# Designing an antibody Fv against a YhbY family protein

The target is an archaeal YhbY family RNA-binding protein.

Target sequence: MVDKTTRKEIITSLGPETPSVIIGRNGLTQAVVDEIASQLKKKGAIKISLHPSIEHRDSFVETLCKSTDAELVDLRGRKAILYRKR

Starting Fv, numbered sequentially along each chain: VH: QVQLQQSGPGLVKPSQTLSLTCGISGDSISISSTTWNWLRQSPSRGLEWLGRTRYNNKWLNDYAVSMKSRITINPDTSRNQFSLQLNSVTPEDTAVYYCARATIPSGGFLDYVIAVWGRGTLVTVSS VL: QSVLTQPPSASGTPGQRVTISCSGSSSNIEREGVNWYQQVPGKPPKLLIYYNNRRPSGVSDRFSGSKSGTSASLAISGLQSEDEADYYCEAWDSSLSGWVFGGGTKLTVL

Predicted starting complex, target first:
């Protein structure tokens, strides 16, 4: 569970940034999950955009976080910030 | 390095079936992060995507809407190749046909991008 | 008629910057990323830019891309004679359920 200070720092850093990770129209394939997990391991936090065809964004992001052992820091519109300690 | 080797006849008569094969070296056809595509290019129509086959616990196919009624793409895992069959051809099907590999790039765009193309095979449909 | 519209030709002299436009619609470029391909005569297309402005490994930083609304643009800076080729834009189209291409732009280096 990410603490409030770390959460604020991540949002301040990545909030204004263009997403570096783009999830396409094919959604969560195992290859997508593996790549996101790899980037989280390297960077700790990433900003993701979701393709317009992805419905039920809260549920989608919840599944993504579970699959990558990540925490949701922020979800606004079609952009999410994920964090994984390490 | 993944390389694609195309083979098949260069001349097909109208109403017959066009058949092409694409061999894969340097990777397995069964890699789940990859799709195996057929495209074609002609002066009158330009570049056209025809369809693909892909493996995700089972073999799945996606075909361009305009082609669905005439096209079949089949994997052959034992020979590490995939084929194109296009039925009932007309002279409008004359084109250079390409097989192509699409993968998820490592730079943060997490969907398929066509990055490896075969050399192309000119198929002429003529009496 | 190609689904995406490109000028049929473009030209420049060595060292100049050239742009090639690609016009689409709400069913493709507006919603989807745009890819660019370079095709030298007699060879298959080669991926040059993916998802609007990203370069695959091995592609010179002289090539850049951008997208706004339903339009995209490829820019080539420091033009060289080896850049003489055909250039195609490509995007997924939700109405046609497939990748669609521009008609191509023949770039001549004078």
């Amino acid at each position: 569970m990410v603490d409030k200070t770390t959460r604020k720092e991540i949002i301040t850093s990545l909030g204004p940034e263009t997403p570096s990770v783009i999830i396409g129209r094919n959604g969560l394939t195992q290859a997508v999950v593996d790549e996101i997990a790899s980037q989280l391991k390297k960077k700790g936090a990433i900003k993701i955009s979701l393709h317009p065809s992805i419905e039920h964004r809260d549920s989608f992001v919840e599944t993504l976080c579970k699959s990558t052992d990540a925490e949701l820091v922020d979800l606004r519109g079609r952009k999410a910030i994920l964090y994984r300690k390490r | 390095q993944v390389q694609l080797q195309q083979s098949g006849p260069g001349l097909v008569k109208p109403s017959q079936t066009l058949s092409l094969t694409c061999g894969i070296s340097g990777d397995s056809i069964s890699i789940s992060s990859t799709t195996w595509n057929w495209l074609r290019q002609s002066p009158s129509r330009g570049l056209e995507w025809l369809g693909r086959t892909r493996y995700n616990n089972k073999w799945l196919n996606d075909y361009a809407v305009s082609m669905k009624s005439r096209i079949t793409i089949n994997p052959d895992t034992s020979r590490n190749q995939f084929s194109l069959q296009l039925n009932s051809v007309t002279p409008e099907d004359t084109a250079v046909y390409y097989c192509a590999r699409a993968t998820i790039p490592s730079g943060g765009f997490l969907d398929y991008v066509i990055a490896v193309w075969g050399r192309g095979t000119l198929v002429t449909v003529s009496s | 008629q190609s689904v995406l519209t490109q000028p049929p030709s473009a030209s420049g002299t060595p060292g100049q910057r050239v742009t090639i436009s690609c016009s689409g619609s709400s069913s493709n470029i507006e919603r989807e990323g745009v890819n660019w391909y370079q095709q030298v005569p007699g060879k298959p297309p080669k991926l040059l830019i993916y998802y609007n402005n990203r370069r695959p490994s091995g592609v010179s930083d002289r090539f850049s891309g951008s997208k706004s609304g339903t339009s995209a643009s490829l820019a080539i800076s420091g033009l060289q004679s080896e850049d003489e080729a055909d250039y195609y834009c490509e995007a997924w189209d939700s109405s046609l359920s497939g990748w669609v291409f521009g008609g191509g732009t023949k770039l001549t280096v004078l």

Every structure and binding outcome here comes from computation, not from experiment.

## The surfaces around target Ile22 and Ala31

The first candidate combines H:S33A, H:F109L and L:R54K (H: marks the heavy chain, L: the light, and target residues have no prefix). Predicted binding deteriorates sharply. H:Phe109 originally rests against Ile22, while H:Ser33 and L:Arg54 only graze Ala31 and Ile22, respectively. The candidate cannot be placed reliably, and no single substitution can be blamed. The starting design remains the reference, the best design so far.

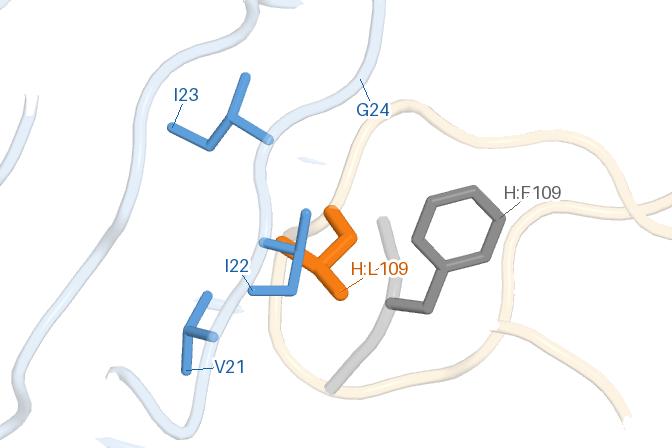
H:F109L laid onto the reference pose near Val21 to Gly24, with the old side chain gray, the new one orange and target residues blue. Here and below, any dashes link polar atoms that lie close in one sampled model; only those that persist from model to model count as bonds in the text.

L:R54Y leaves the Fv a stronger predicted binder and gives the new reference. Tyrosine at this CDR-L2 position skims Ile22, just as arginine does. Elsewhere, the backbone of H:Gly107 gains hydrogen bonds to Glu35 and Gln39, so the benefit may be indirect.

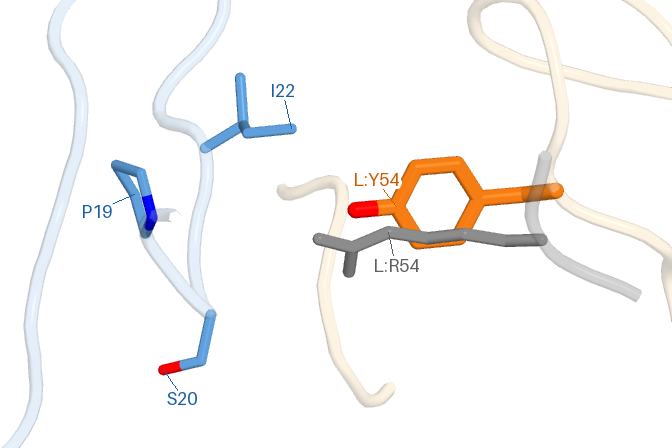
L:R54Y beside target Pro19, Ser20 and Ile22.

## The target's Gly24–Asn26 loop and the interface edges

With H:D111T, L:R31V and L:E32N, the complex is expected to form far less readily. In the reference, H:Asp111 lies against Gly24 and Asn26, hydrogen bonding to Asn26 and to the backbone of Arg25 and Asn26. L:Glu32 hydrogen bonds to His51, and L:Arg31 brushes His51 and Pro52. Two polar sites change at once, and no dependable model emerges.

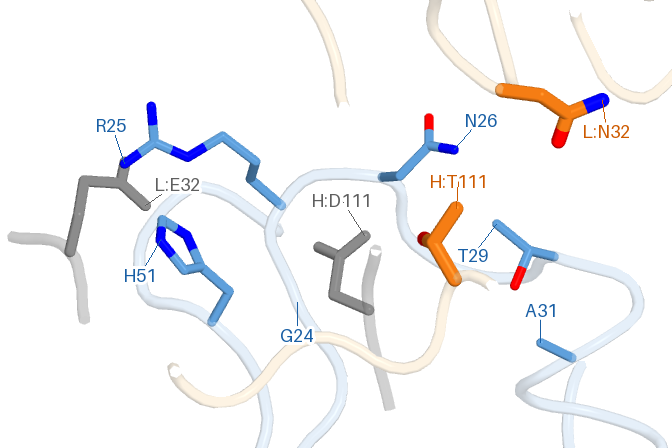
H:D111T and L:E32N with target Gly24, Arg25, Asn26 and His51.

Modelled binding after H:S33F deteriorates greatly. The small CDR-H1 serine only just reaches Ala31, and with phenylalanine the Fv finds no convincing placement. There may be too little room for a ring beside the target helix.

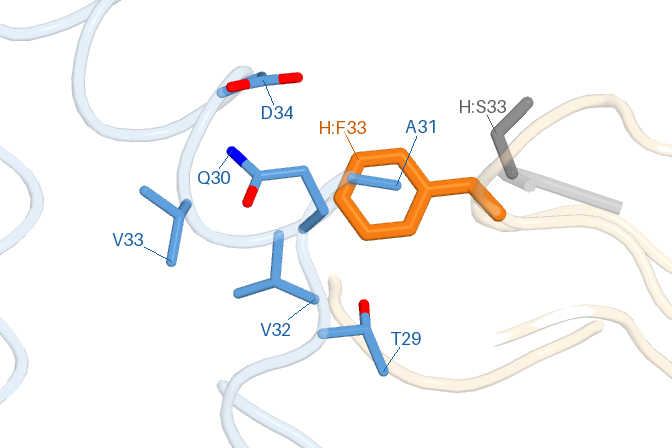
H:S33F laid onto the reference pose beside target Thr29 to Asp34.

H:D111G leaves a far weaker predicted binder, with no reliable bound structure. Glycine removes the carboxylate, a group well suited to accepting hydrogen bonds from the backbone at Arg25 and Asn26, and may also loosen CDR-H3. Unlike the earlier triple substitution, this isolates the importance of H:Asp111.

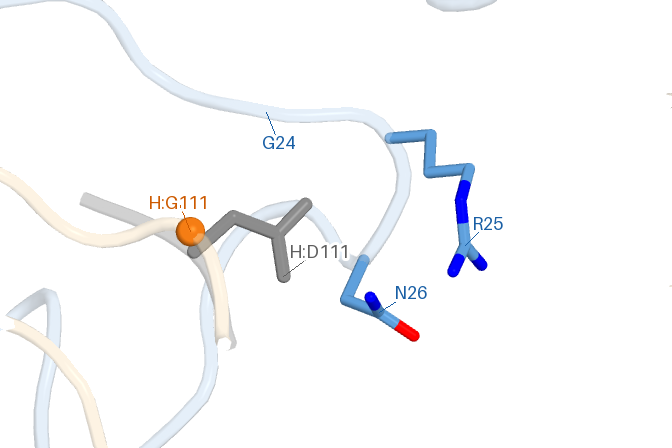
H:D111G laid onto the reference pose at target Gly24, Arg25 and Asn26.

If the Fv undergoes L:R31Q, its complex is predicted to form more readily, and this candidate becomes the reference. Both side chains make only glancing contact with His51 and Pro52. CDR-L1 loses a positive charge, but the contacts do not explain the gain.

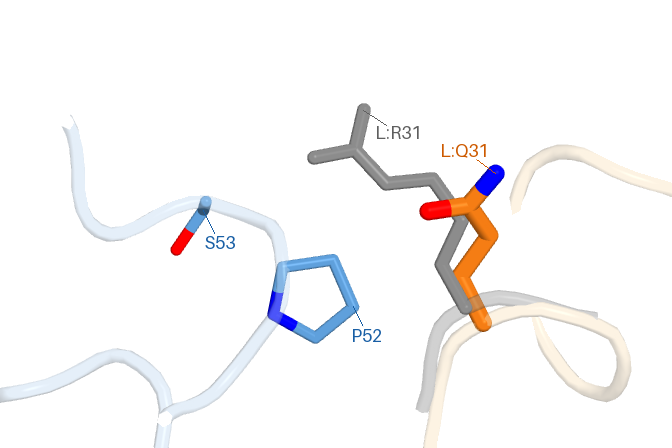
L:R31Q near target Pro52 and Ser53.

## The target helix and the Ile22 strand

Computed binding after H:G107S deteriorates. The glycine backbone hydrogen bonds to Glu35 and Gln39, whereas serine holds no lasting contact. H:Ile104 also loses Val32, and H:Leu110 loses its backbone hydrogen bond with Gly24, suggesting that one small side chain shifts much of CDR-H3 in this setting.

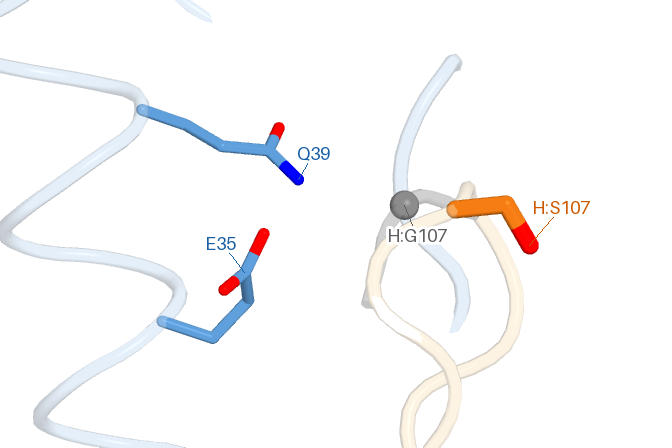
H:G107S facing target Glu35 and Gln39.

L:Y51R makes the Fv a much weaker binder in the prediction. The CDR-L2 tyrosine lies against Ile22, while the arginine candidate cannot be positioned with confidence. A flexible, charged side chain is probably a poor cover for this hydrophobic residue.

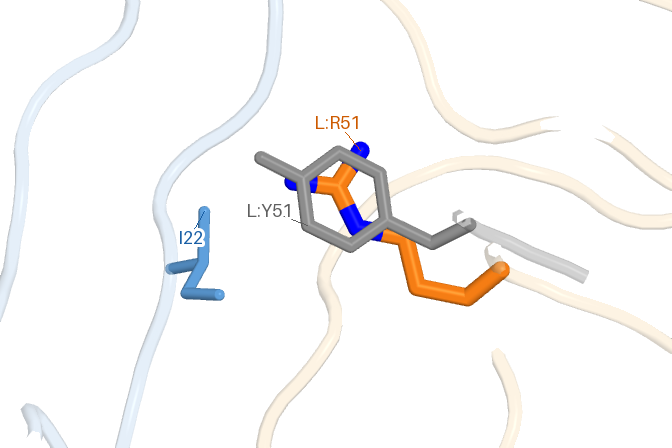
L:Y51R beside target Ile22.

With H:F109Y, the complex is expected to form more readily, and the substitution enters the reference. Tyrosine preserves the aromatic packing against Ile22. Its hydroxyl shows no new target contact, so the source of the advantage is unclear.

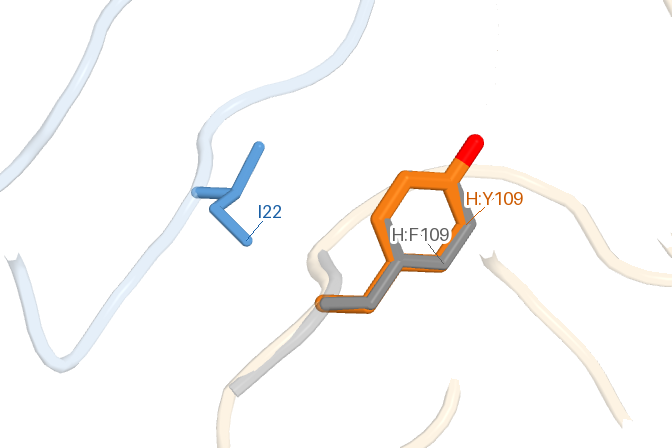
H:F109Y beside target Ile22.

## CDR-H1 and CDR-H3 along the helix

Predicted binding after H:I31S, H:G107S and L:Q31R deteriorates markedly. Neither residue at H:31 engages the target, and L:31 stays at the fringe of His51 and Pro52. H:Ser107 merely grazes Gln39, without glycine's hydrogen bonds. H:Ile104 leaves Ala31 and Val32, and H:Leu110 loses its bond to Gly24. The losses cluster in CDR-H3, although the outcome belongs to the whole combination.

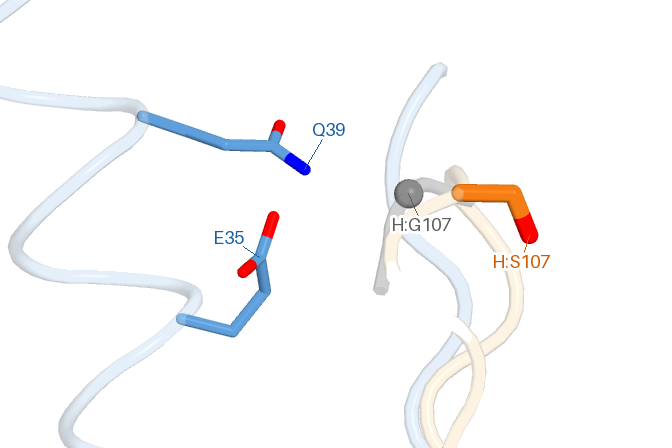
H:G107S near target Glu35 and Gln39.

H:I29V, H:G107S and L:Q31R together leave a far weaker modelled binder. H:29 has no stable target contact before or after. L:Arg31 additionally brushes Ser53 and L:Tyr54 settles against Ile22, but these gains apparently cannot offset losing the H:Gly107 hydrogen bonds, the H:Ile104 contact with Val32 and the H:Leu110 bond to Gly24.

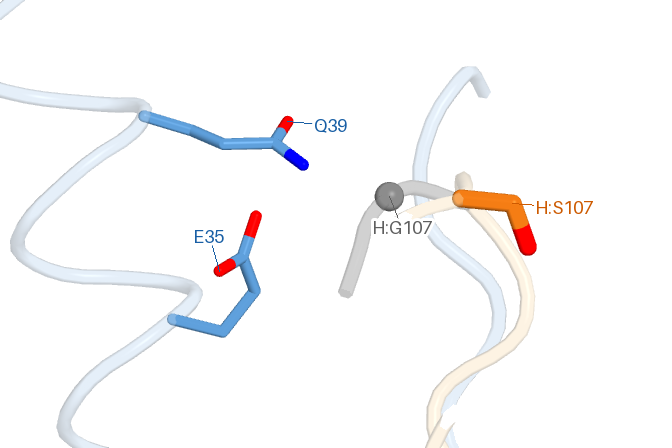
H:G107S with target Glu35 and Gln39.

If the Fv undergoes H:S33R, the complex is predicted to form much less readily. Serine now sits against Ala31, and arginine keeps that contact while adding a salt bridge to Glu35. However, H:Ile104 loses both Ala31 and Val32. As with phenylalanine, bulk seems to be the problem, and a new charge pair need not repay displaced hydrophobic packing.

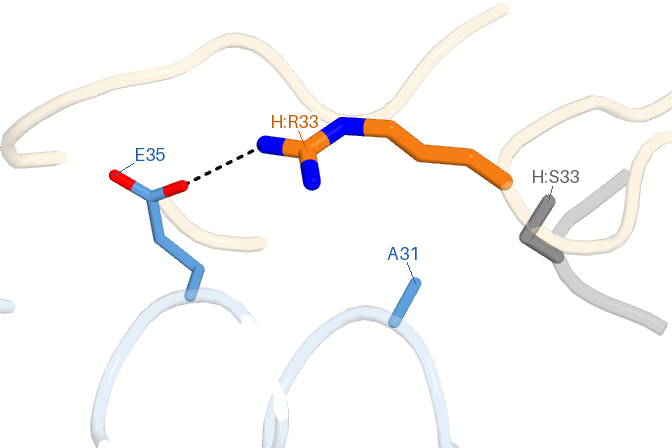
H:S33R beside target Ala31 and Glu35.

Modelled binding deteriorates after H:S106N. Serine and asparagine both make only marginal contact with Glu35, which leaves the decline unexplained.

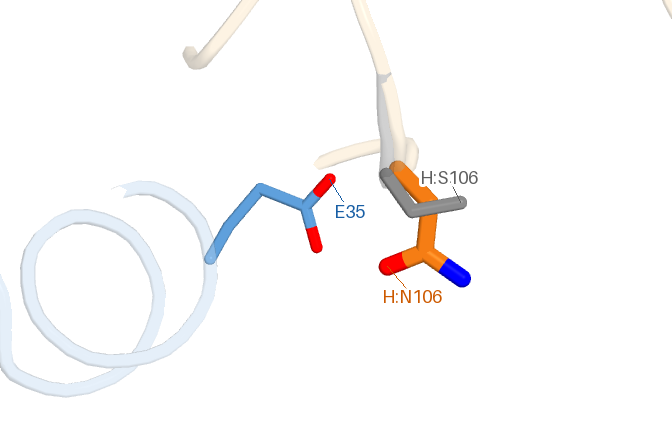
H:S106N near target Glu35.

H:I104T leaves a much weaker predicted binder. Isoleucine covers Thr29, Ala31 and Val32 at the start of the helix, and the threonine candidate yields no trustworthy complex. Threonine is also branched, but probably too short and polar for this patch.

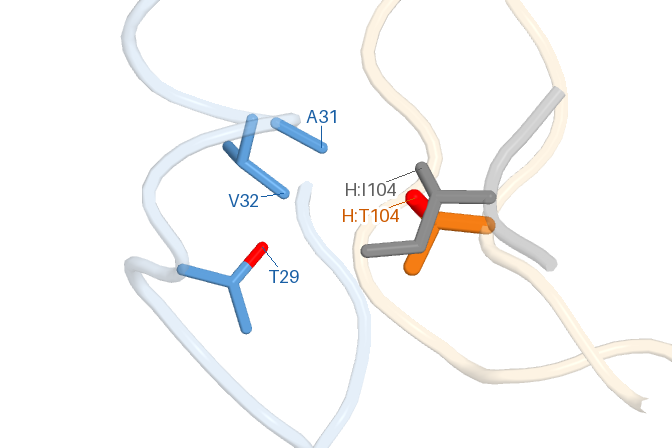
H:I104T laid onto the reference pose at target Thr29, Ala31 and Val32.

## CDR-H3 against the target strand

After H:Y109M, the complex is expected to form far less readily. Tyrosine rests on Ile22, whereas methionine gives no credible placement. Since phenylalanine also packs here, and the leucine-containing candidate also fares poorly, a flat ring appears to matter beyond hydrophobicity alone.

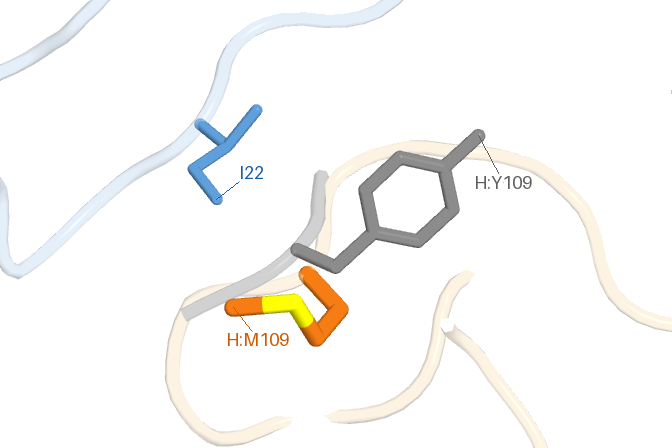
H:Y109M beside target Ile22.

Predicted binding after H:G107S, H:G108I and L:Q31R improves, and all three pass into the reference. The H:Ser107 backbone bonds to Gln39, though not Glu35, and H:Ile108 retains glycine's backbone pairing with Ile22. L:Arg31 goes beyond glutamine's light touch: its backbone bonds to His51, while its side chain lies against Pro52 and bonds to that residue's backbone. H:Tyr112 gains Thr29 as H:Ile104 loses Val32. Earlier candidates with H:Ser107 all retain H:Gly108, so the new neighbour may help accommodate serine, although H:G108I is never tested alone.

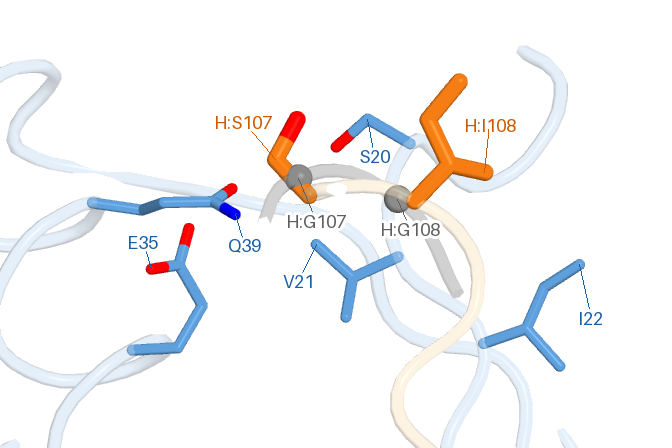
H:G107S and H:G108I with target Ser20 to Ile22, Glu35 and Gln39.

H:L110I leaves the Fv a far weaker computed binder. Leucine spans Val21 on the strand and Val32, Glu35 and Ile36 on the helix. Isoleucine keeps the backbone bonds to Ile22 and Gly24 but trades Val21 and Ile36 for Ala31. Although H:Ile108 gains packing against Ile22, H:Arg52 loses its bond to Asn26, H:Ile104 loses Ala31 and H:Tyr112 loses Thr29. Branching closer to the backbone probably stops the side chain from reaching between strand and helix.

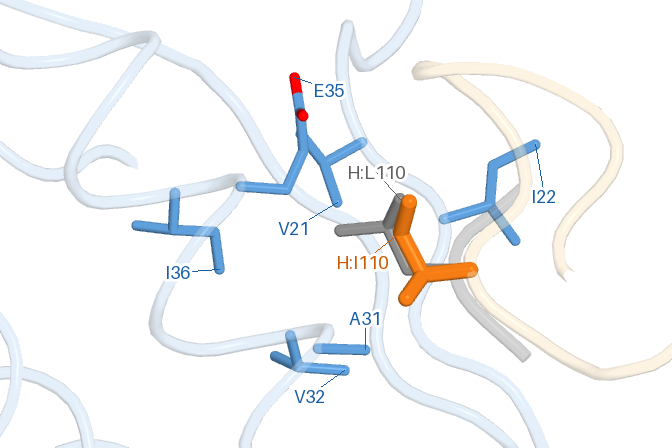
H:L110I among target Val21, Ile22, Ala31, Val32, Glu35 and Ile36.

With H:I31S, H:T34S and H:I108T, the complex is predicted to form more readily, making this the reference. Neither substituted CDR-H1 position holds a target contact before or after, and H:Thr108 maintains the backbone pairing with Ile22. The gains lie elsewhere: H:Ser32 bonds to the Ala31 backbone, H:Asn56 meets Thr29, and H:Tyr112 hydrogen bonds to Thr29. The smaller side chains may together let the loops settle closer.

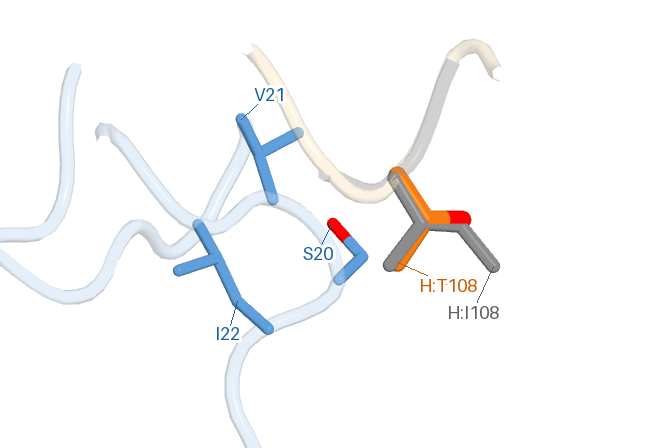
H:I108T beside target Ser20, Val21 and Ile22.

## The whole interface

This last reference is the best design overall, with far better predicted binding than the start. It carries H:I31S, H:T34S, H:G107S, H:G108T, H:F109Y and L:R54Y, with L:31 back to its original arginine.

Final Fv: VH: QVQLQQSGPGLVKPSQTLSLTCGISGDSISSSSSTWNWLRQSPSRGLEWLGRTRYNNKWLNDYAVSMKSRITINPDTSRNQFSLQLNSVTPEDTAVYYCARATIPSSTYLDYVIAVWGRGTLVTVSS VL: QSVLTQPPSASGTPGQRVTISCSGSSSNIEREGVNWYQQVPGKPPKLLIYYNNYRPSGVSDRFSGSKSGTSASLAISGLQSEDEADYYCEAWDSSLSGWVFGGGTKLTVL

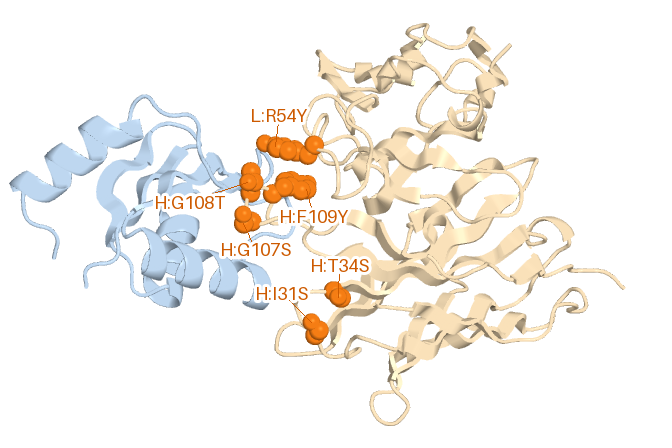
The final complex, with the target pale blue, the binder pale orange and side chains that differ from the start as orange spheres.

The predictions favor an interface built on CDR-H3, whose backbone at H:108 and H:110 pairs with target Ile22 and Gly24. They call for leucine at H:110 between strand and helix, hydrophobic isoleucine at H:104 near Ala31, and aspartate at H:111 against the Gly24–Asn26 loop. Ile22 is best covered by aromatic rings, with tyrosine preferred at both H:109 and L:51. Around this core, H:Tyr112 engages Asn26 and Thr29, L:Trp92 lies against Arg25, and L:Glu32 reaches Arg25 and His51.

The models disfavor bulk at H:33, asparagine at H:106, loss of either ring on Ile22, and replacement of H:Ile104, H:Leu110 or H:Asp111, even by a similar residue. H:108 accepts several side chains, while serine at H:107 is favored only in combinations that also replace H:Gly108.